Changing a nanobody against a HicB-like antitoxin domain

The target is a HicB-like antitoxin domain-containing protein from the Patescibacteria group: MNKKKILNYLIIIEPDERTGTDEPCFSVYCPILGLADSGDTIEEAMANMTELIKFHLESLSKEGEPIPIEKPEKGIIGTLQVPLPKLAKLIPA

The starting binder is a nanobody (VHH): QVQLQESGGGLVQAGGSLRLSCAASGSISSDDIMGWYRQAPGKQREFVAISGENHISYAGSVKGRFTISRDNAKNTVYLQMNSLEPEDTAVYYCNVKYEGDVYWGQGTQVTVSA

Here is the predicted structure of the unmutated complex.
């Protein structure tokens, strides 16, 4: 593992459809940087977002703009299982 | 070293269109990442679009309205801006990553009136 300084960014990947054709794809979003990208597979979406983030940070650095970073005390991402209430009305988010 | 020159900015009414051009000097190839950023008064410079090695990306706020394209024979990148909104008012900057370094143009003003 390289011991150089590394930045970590949270990304969100969702199944999606291409604009205009409705072909299946995956969207990827980096909230702290406000960047969006996509790919035909999850792996492609991640690779595309990685290229975008690298270019973005290099561009900000060259211009002397501050680089947003994830906070060190960001907390934990996890999931919980909870009972479905009686008579629940469910809506996809 | 690379020099970039943006052109095509101007004043346009909301709902209108503009096409920006960015001509690059030197030996830029199709593998060199080129992009567009913008900076509104009092705000930090923000990402708009890139033409990467194998893909194109857009900021969420412009997706579907703006289109980046390249003419590699002319070392020129374009930004077609449709359905312009007052919030698109900014100085638009072109950049390129060439031989491990990033070069910026001088910018072109786009003003969208209500």
């Amino acid at each position: 593992m390289n011991k150089k300084k590394i930045l970590n960014y949270l990304i969100i990947i969702e199944p999606d459809e291409r604009t205009g054709t409705d072909e299946p794809c995956f969207s990827v979003y980096c909230p702290i940087l406000g960047l969006a990208d996509s790919g035909d597979t999850i792996e492609e979406a991640m690779a595309n977002m990685t290229e975008l983030i690298k270019f973005h940070l290099e561009s900000l650095s060259k211009e002397g703009e501050p680089i947003p970073i994830e906070k060190p005390e960001k907390g934990i991402i996890g999931t919980l299982q909870v009972p479905l209430p009686k008579l629940a009305k469910l809506i996809p988010a | 070293q690379v020099q970039l020159q943006e052109s095509g900015g101007g004043l346009v009414q909301a709902g209108g269109s503009l096409r920006l051009s960015c001509a690059a000097s030197g030996s830029i190839s199709s593998d060199d990442i080129m992009g567009w950023y913008r900076q509104a008064p009092g705000k930090q410079r923000e990402f708009v679009a890139i033409s990467g090695e194998n893909h194109i990306s857009y900021a969420g706020s412009v997706k579907g309205r703006f289109t980046i394209s390249r003419d590699n024979a002319k070392n020129t990148v374009y930004l077609q801006m449709n359905s312009l909104e007052p919030e698109d008012t900014a100085v638009y900057y072109c950049n390129v990553k060439y031989e491990g370094d990033v070069y910026w143009g001088q910018g072109t003003q786009v003003t969208v009136s209500a």

The site spans the target's helical residues N48, E51, L52, F55, H56, E58, S59, L60, K62 and E63, strand residues D16 and G34 to D37, and loop residues E65 and P66. Numbering is sequential along each chain and follows no antibody scheme. All structures and binding outcomes here are predictions, with no measurements behind them. Each variant is made from the template, meaning the best design so far, and compared with it. Changes are always in the binder.

What is the predicted verdict on N95→D/V102→L? Result: Detrimental. In the template's CDR3, N95 rests against target F55 and hydrogen-bonds to S59, while V102 lies against target E58, S59 and K62. The variant cannot be placed reliably. A poorly solvated charge or leucine's different shape could be responsible.

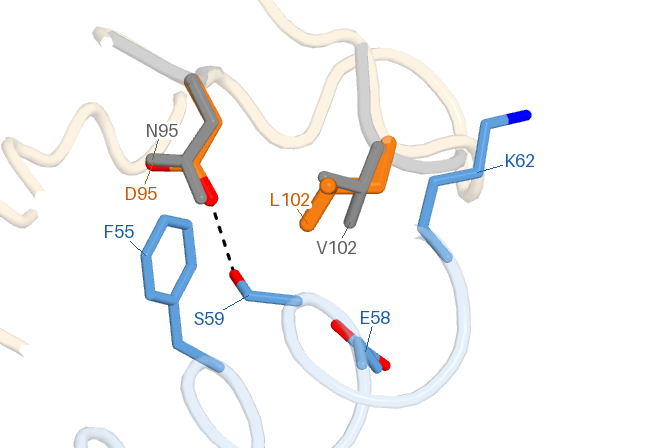
N95→D/V102→L near target F55, E58, S59 and K62, with old side chains gray, new ones orange and target residues blue, as in all close-ups. Throughout, dashed lines are the polar contacts of just the one model drawn; the text goes by what most predictions agree on, which may be fewer bonds.

Is E53→N/K97→N predicted to be a stronger binder than the template, or a weaker one? Result: Much weaker. E53 in CDR2 makes a backbone hydrogen bond to target E51 despite their like charges. K97 in CDR3 touches target F55 and forms a salt bridge with E58. No dependable pose emerges, and losing that bridge may outweigh any relief from repulsion.

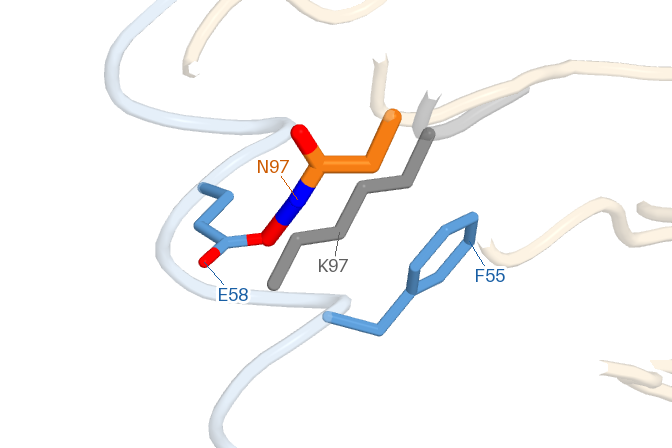
K97→N beside target F55 and E58.

What's the likely effect of E53→D/D101→W? Result: A predicted loss in binding. Aspartate keeps the negative charge near target E51, while tryptophan cannot reproduce the salt bridge from CDR3's D101 to target K62. The binding geometry is uncertain, and neither change can be blamed alone.

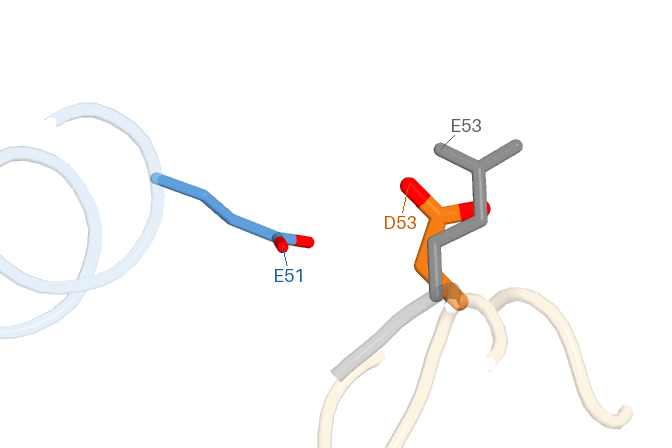
E53→D, overlaid on the template's pose, beside target E51.

Is S57→F/Y58→F predicted to bind more tightly than the template? Result: No, far more weakly. In CDR2, S57 hydrogen-bonds to target D37 and touches L52, whereas Y58 only grazes target A36. The model finds no convincing placement, perhaps because a ring cannot fit where serine sits.

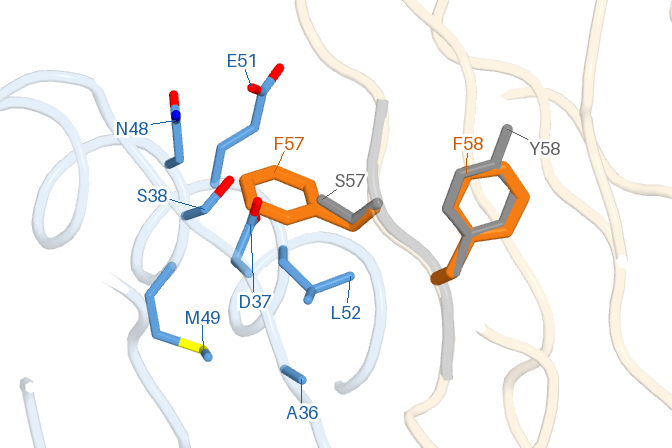
S57→F/Y58→F, overlaid on the template's pose, near target A36, D37 and L52.

Is predicted binding enhanced by H55→Y/D101→L? Result: No, greatly diminished. H55 in CDR2 hydrogen-bonds to target D37 and E51, and the larger tyrosine may not fit between these acids. Leucine also forfeits the charge pairing with target K62. The complex is left poorly defined.

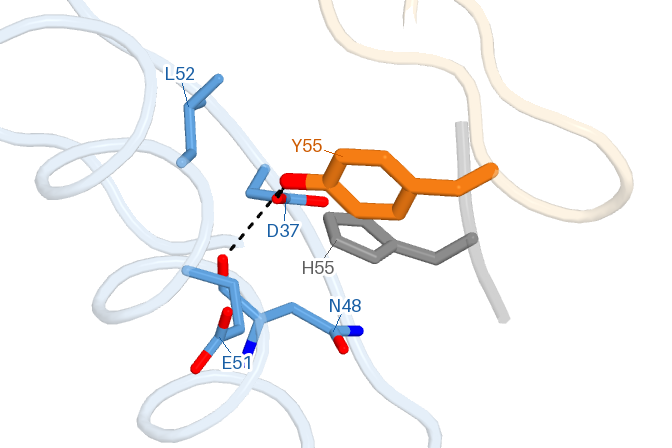
H55→Y among target D37, N48, E51 and L52.

What is the predicted verdict on I56→V/S57→N/D101→W? Result: Strongly detrimental. I56 in CDR2 merely brushes target D37, so crowding at binder position 57 and the lost bridge to target K62 are likelier causes. Without a reliable pose, this remains an inference.

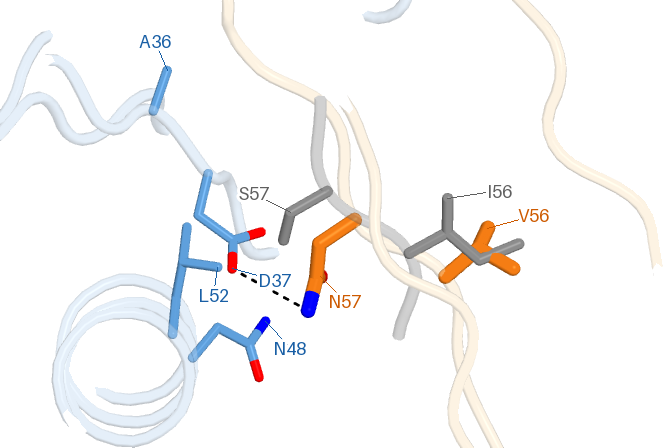
I56→V/S57→N near target A36, D37, N48 and L52.

Does N95→V/D101→Y make a stronger or a weaker predicted binder? Result: A weaker one. Valine cannot supply the side-chain hydrogen bond to target S59, and tyrosine has no charge to offer target K62. Either loss might explain the unsettled pose.

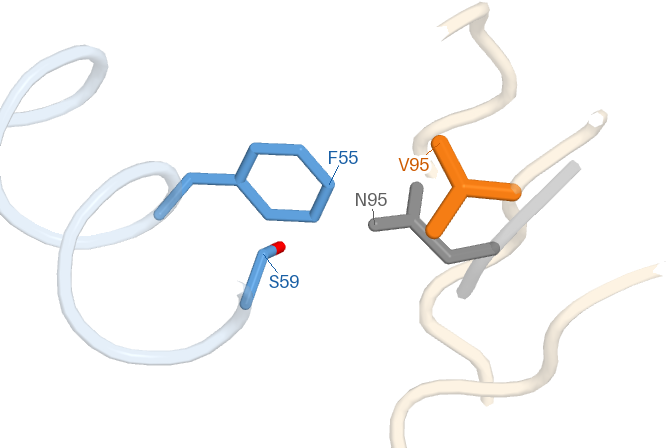
N95→V beside target F55 and S59.

What's the likely effect of I50→L/S57→R? Result: A large predicted loss. I50 in CDR2 lies against the target's hydrophobic L52 and F55, and leucine alters its branching. Arginine could in principle pair with target D37, but may be too bulky here. No trustworthy arrangement is found.

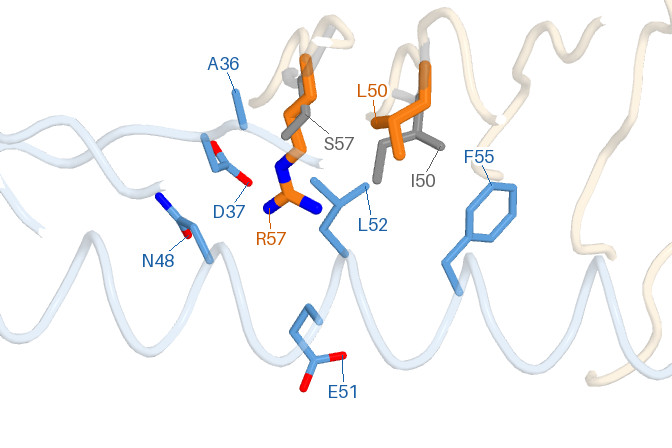
I50→L/S57→R near target D37, L52 and F55.

Is G52→R/S57→G predicted to bind more tightly than the template? Result: No, binding is essentially unchanged. The new CDR2 arginine only skims target N48 and E51, and glycine gives up serine's contacts, including the hydrogen bond to target D37. Binder I33 and Y37 lose packing with target E51 and S59 respectively, while binder K63 gains a salt bridge to target D16. These shifts may offset one another.

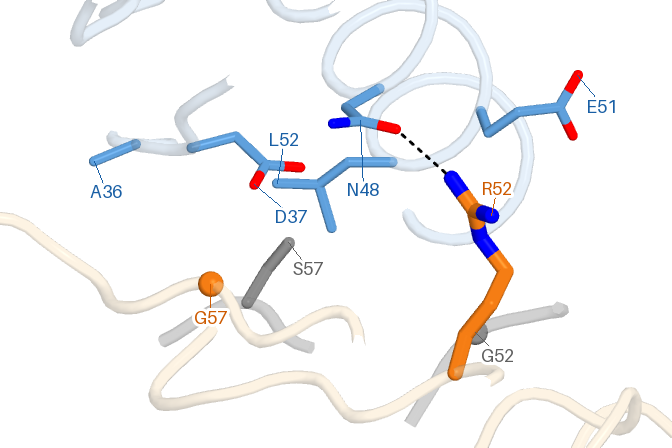
G52→R/S57→G near target A36, D37, N48, E51 and L52.

Is predicted binding enhanced by H55→R/Y58→I/V102→I? Result: Yes, enhanced. Where histidine makes hydrogen bonds, R55 forms salt bridges with both target D37 and E51, and also hydrogen-bonds to the backbone of target N48. I102 keeps valine's contacts and adds target F55, while I58 remains peripheral. Packing lapses between binder S57 and target L52, and between binder K97 and target E58. Better charge pairing and fuller hydrophobic cover plausibly share the credit. This variant becomes the template.

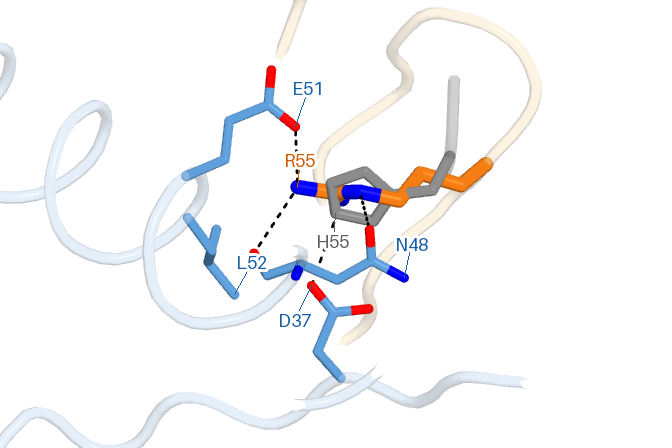
H55→R among target D37, N48, E51 and L52.

What is the predicted verdict on I56→H/A59→S? Result: Neutral. Both CDR2 positions are marginal: H56 has no lasting contact, and S59 grazes target G34 as alanine does. Binder S57 trades its hydrogen bond to target D37 for one to the A36 backbone, and binder R55 adds packing against D37. The template stays.

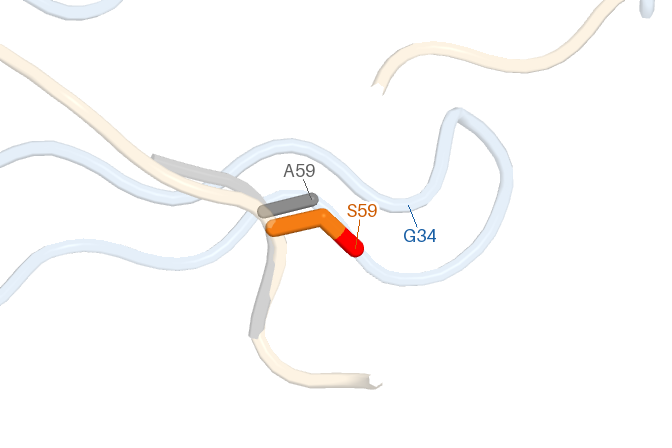
A59→S beside target G34.

Is I56→N/S57→A predicted to be stronger or weaker than the template? Result: Stronger. A57 rests against target D37 instead of hydrogen-bonding to it, and N56 stays at the fringe. Serine's hydroxyl thus appears dispensable, although the contacts do not clearly explain the gain. Both changes are carried forward.

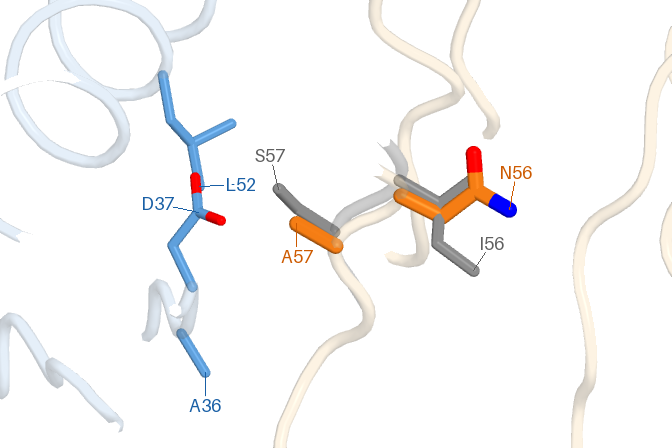
I56→N/S57→A near target A36, D37 and L52.

What's the likely effect of D31→S/G52→A? Result: A predicted gain. CDR1 position 31 makes no steady contact before or after, and A52 only brushes target E51. Alanine might stiffen CDR2, and removing a negative charge might suit this acidic site, but the contacts establish neither. This variant is the new template.

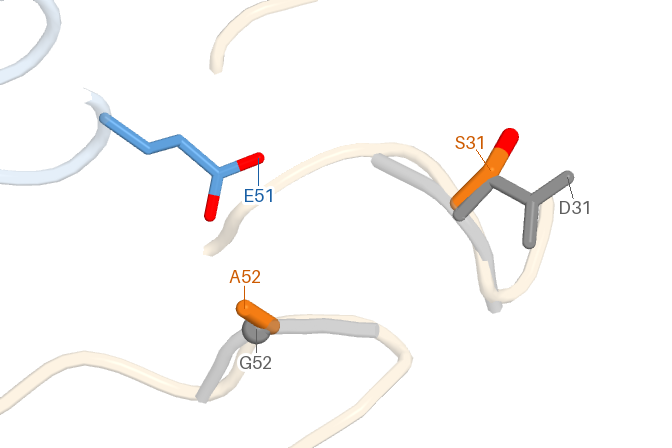
D31→S/G52→A, with target E51 shown.

Is R55→H/N95→Y predicted to bind more tightly than the template? Result: No, far more weakly. Returning to histidine gives up arginine's salt bridges to target D37 and E51, and tyrosine may crowd target F55 and S59. The pose becomes unreliable. Since the starting design accommodates H55, tyrosine probably contributes.

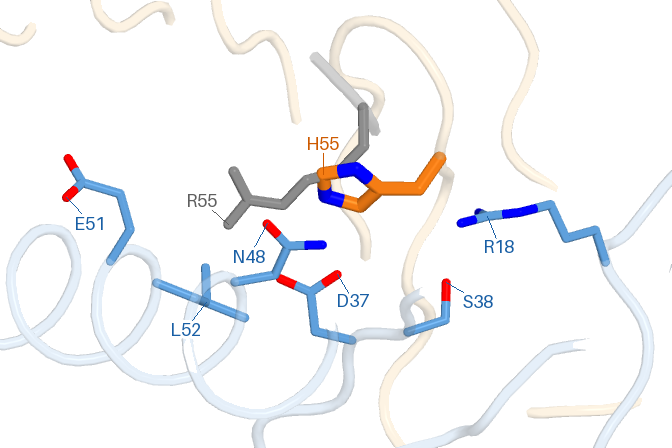
R55→H among target D37, N48, E51 and L52.

Is predicted binding enhanced by I50→M/I102→T? Result: No, sharply diminished. M50 still meets target L52 and F55, but T102 retains only target K62, losing F55, E58 and S59. Binder N95 also leaves target F55, amid smaller gains and losses elsewhere. The smaller, more polar threonine is the likelier culprit, though it is not tested alone.

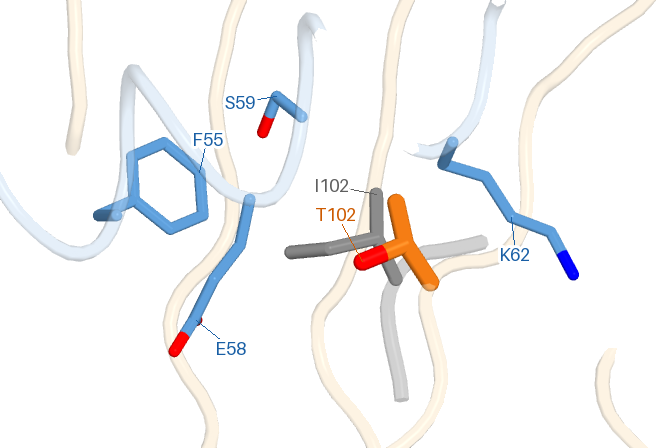
I102→T beside target F55, E58, S59 and K62.

What is the predicted verdict on I50→N/N54→S? Result: Strongly detrimental. Asparagine puts a polar amide where isoleucine covers target L52 and F55. Serine may be too short to keep the hydrogen bond from CDR2's N54 to target N48. The model cannot settle on a binding mode.

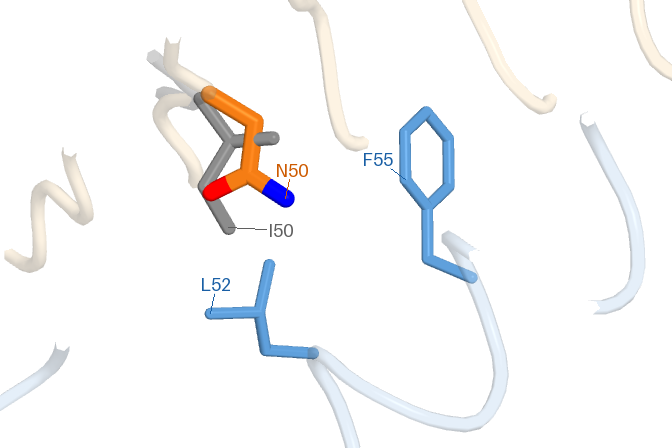
I50→N beside target L52 and F55.

Does A57→Y/I102→S make a stronger or a weaker predicted binder? Result: A much weaker one. Tyrosine brings bulk to the close contact with target D37, and serine removes most of the hydrocarbon lying along the target's helix. Both echo earlier losses, and no reliable pose is available to separate them.

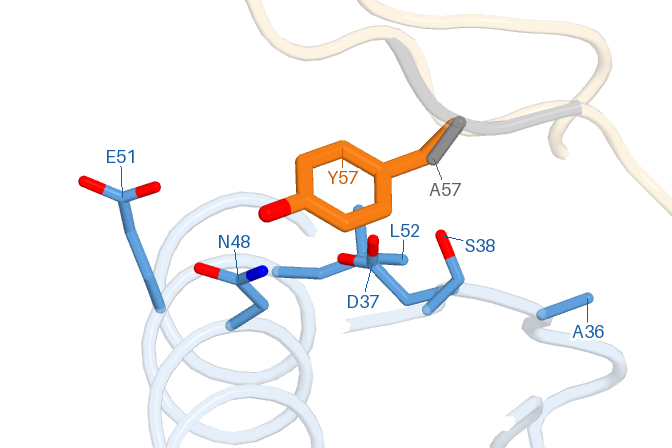
A57→Y, overlaid on the template's pose, near target A36, D37 and L52.

What's the likely effect of N54→S/V96→T/I102→G? Result: A large predicted loss. V96 in CDR3 hardly reaches target F55. More plausibly, the cost comes from disturbing the hydrogen bond to target N48 and removing the side chain that spans target F55 to K62. The placement is again uncertain.

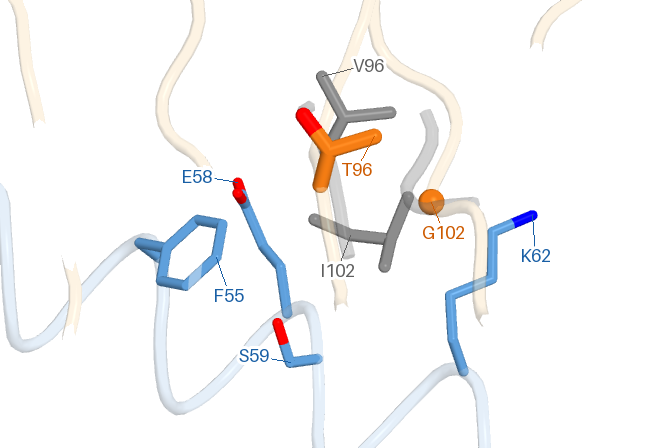
V96→T/I102→G near target F55, E58, S59 and K62.

The best design carries D31→S/G52→A/H55→R/I56→N/S57→A/Y58→I/V102→I and is predicted to bind far better than the starting nanobody, with a confidently modelled interface: QVQLQESGGGLVQAGGSLRLSCAASGSISSSDIMGWYRQAPGKQREFVAISAENRNAIAGSVKGRFTISRDNAKNTVYLQMNSLEPEDTAVYYCNVKYEGDIYWGQGTQVTVSA

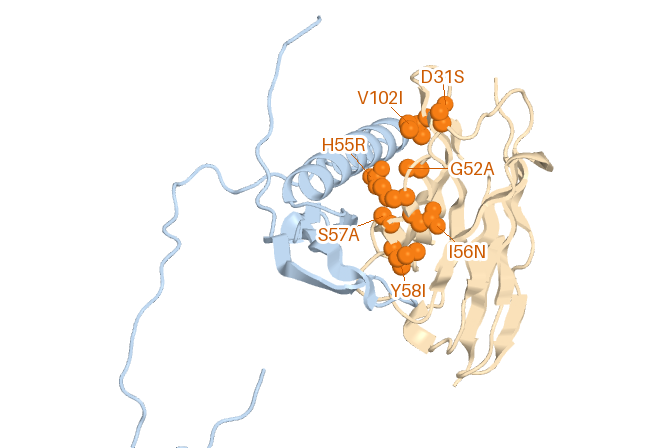
The final complex, with the target pale blue, the binder pale orange and side chains that differ from the start as orange spheres.

For this target, the predictions favor hydrophobic cover over its L35, L52 and F55, supplied by binder I33, F47, I50 and I102. Around that patch they favor positive charges facing the target's acids: binder R55 with D37 and E51, K97 with E58, and R45 with E63. Binder N54, Y37 and N95 add hydrogen bonds to target N48, H56 and S59 respectively. Framework residues Q44 and W104 also pack against the target, although no variant tests the framework.

The predictions favor a small residue at binder position 57, since glycine, serine and alanine are accommodated while every variant with something larger loses. They disfavor shrinking I102 or making it polar, and replacing I50, N54, N95 or K97. Variants with hydrophobic or aromatic replacements for D101 also lose, although its salt bridge is absent from the final interface. Binder positions 56 and 59 appear more tolerant. Every variant combines changes, so these preferences are inferred from patterns rather than from any single substitution.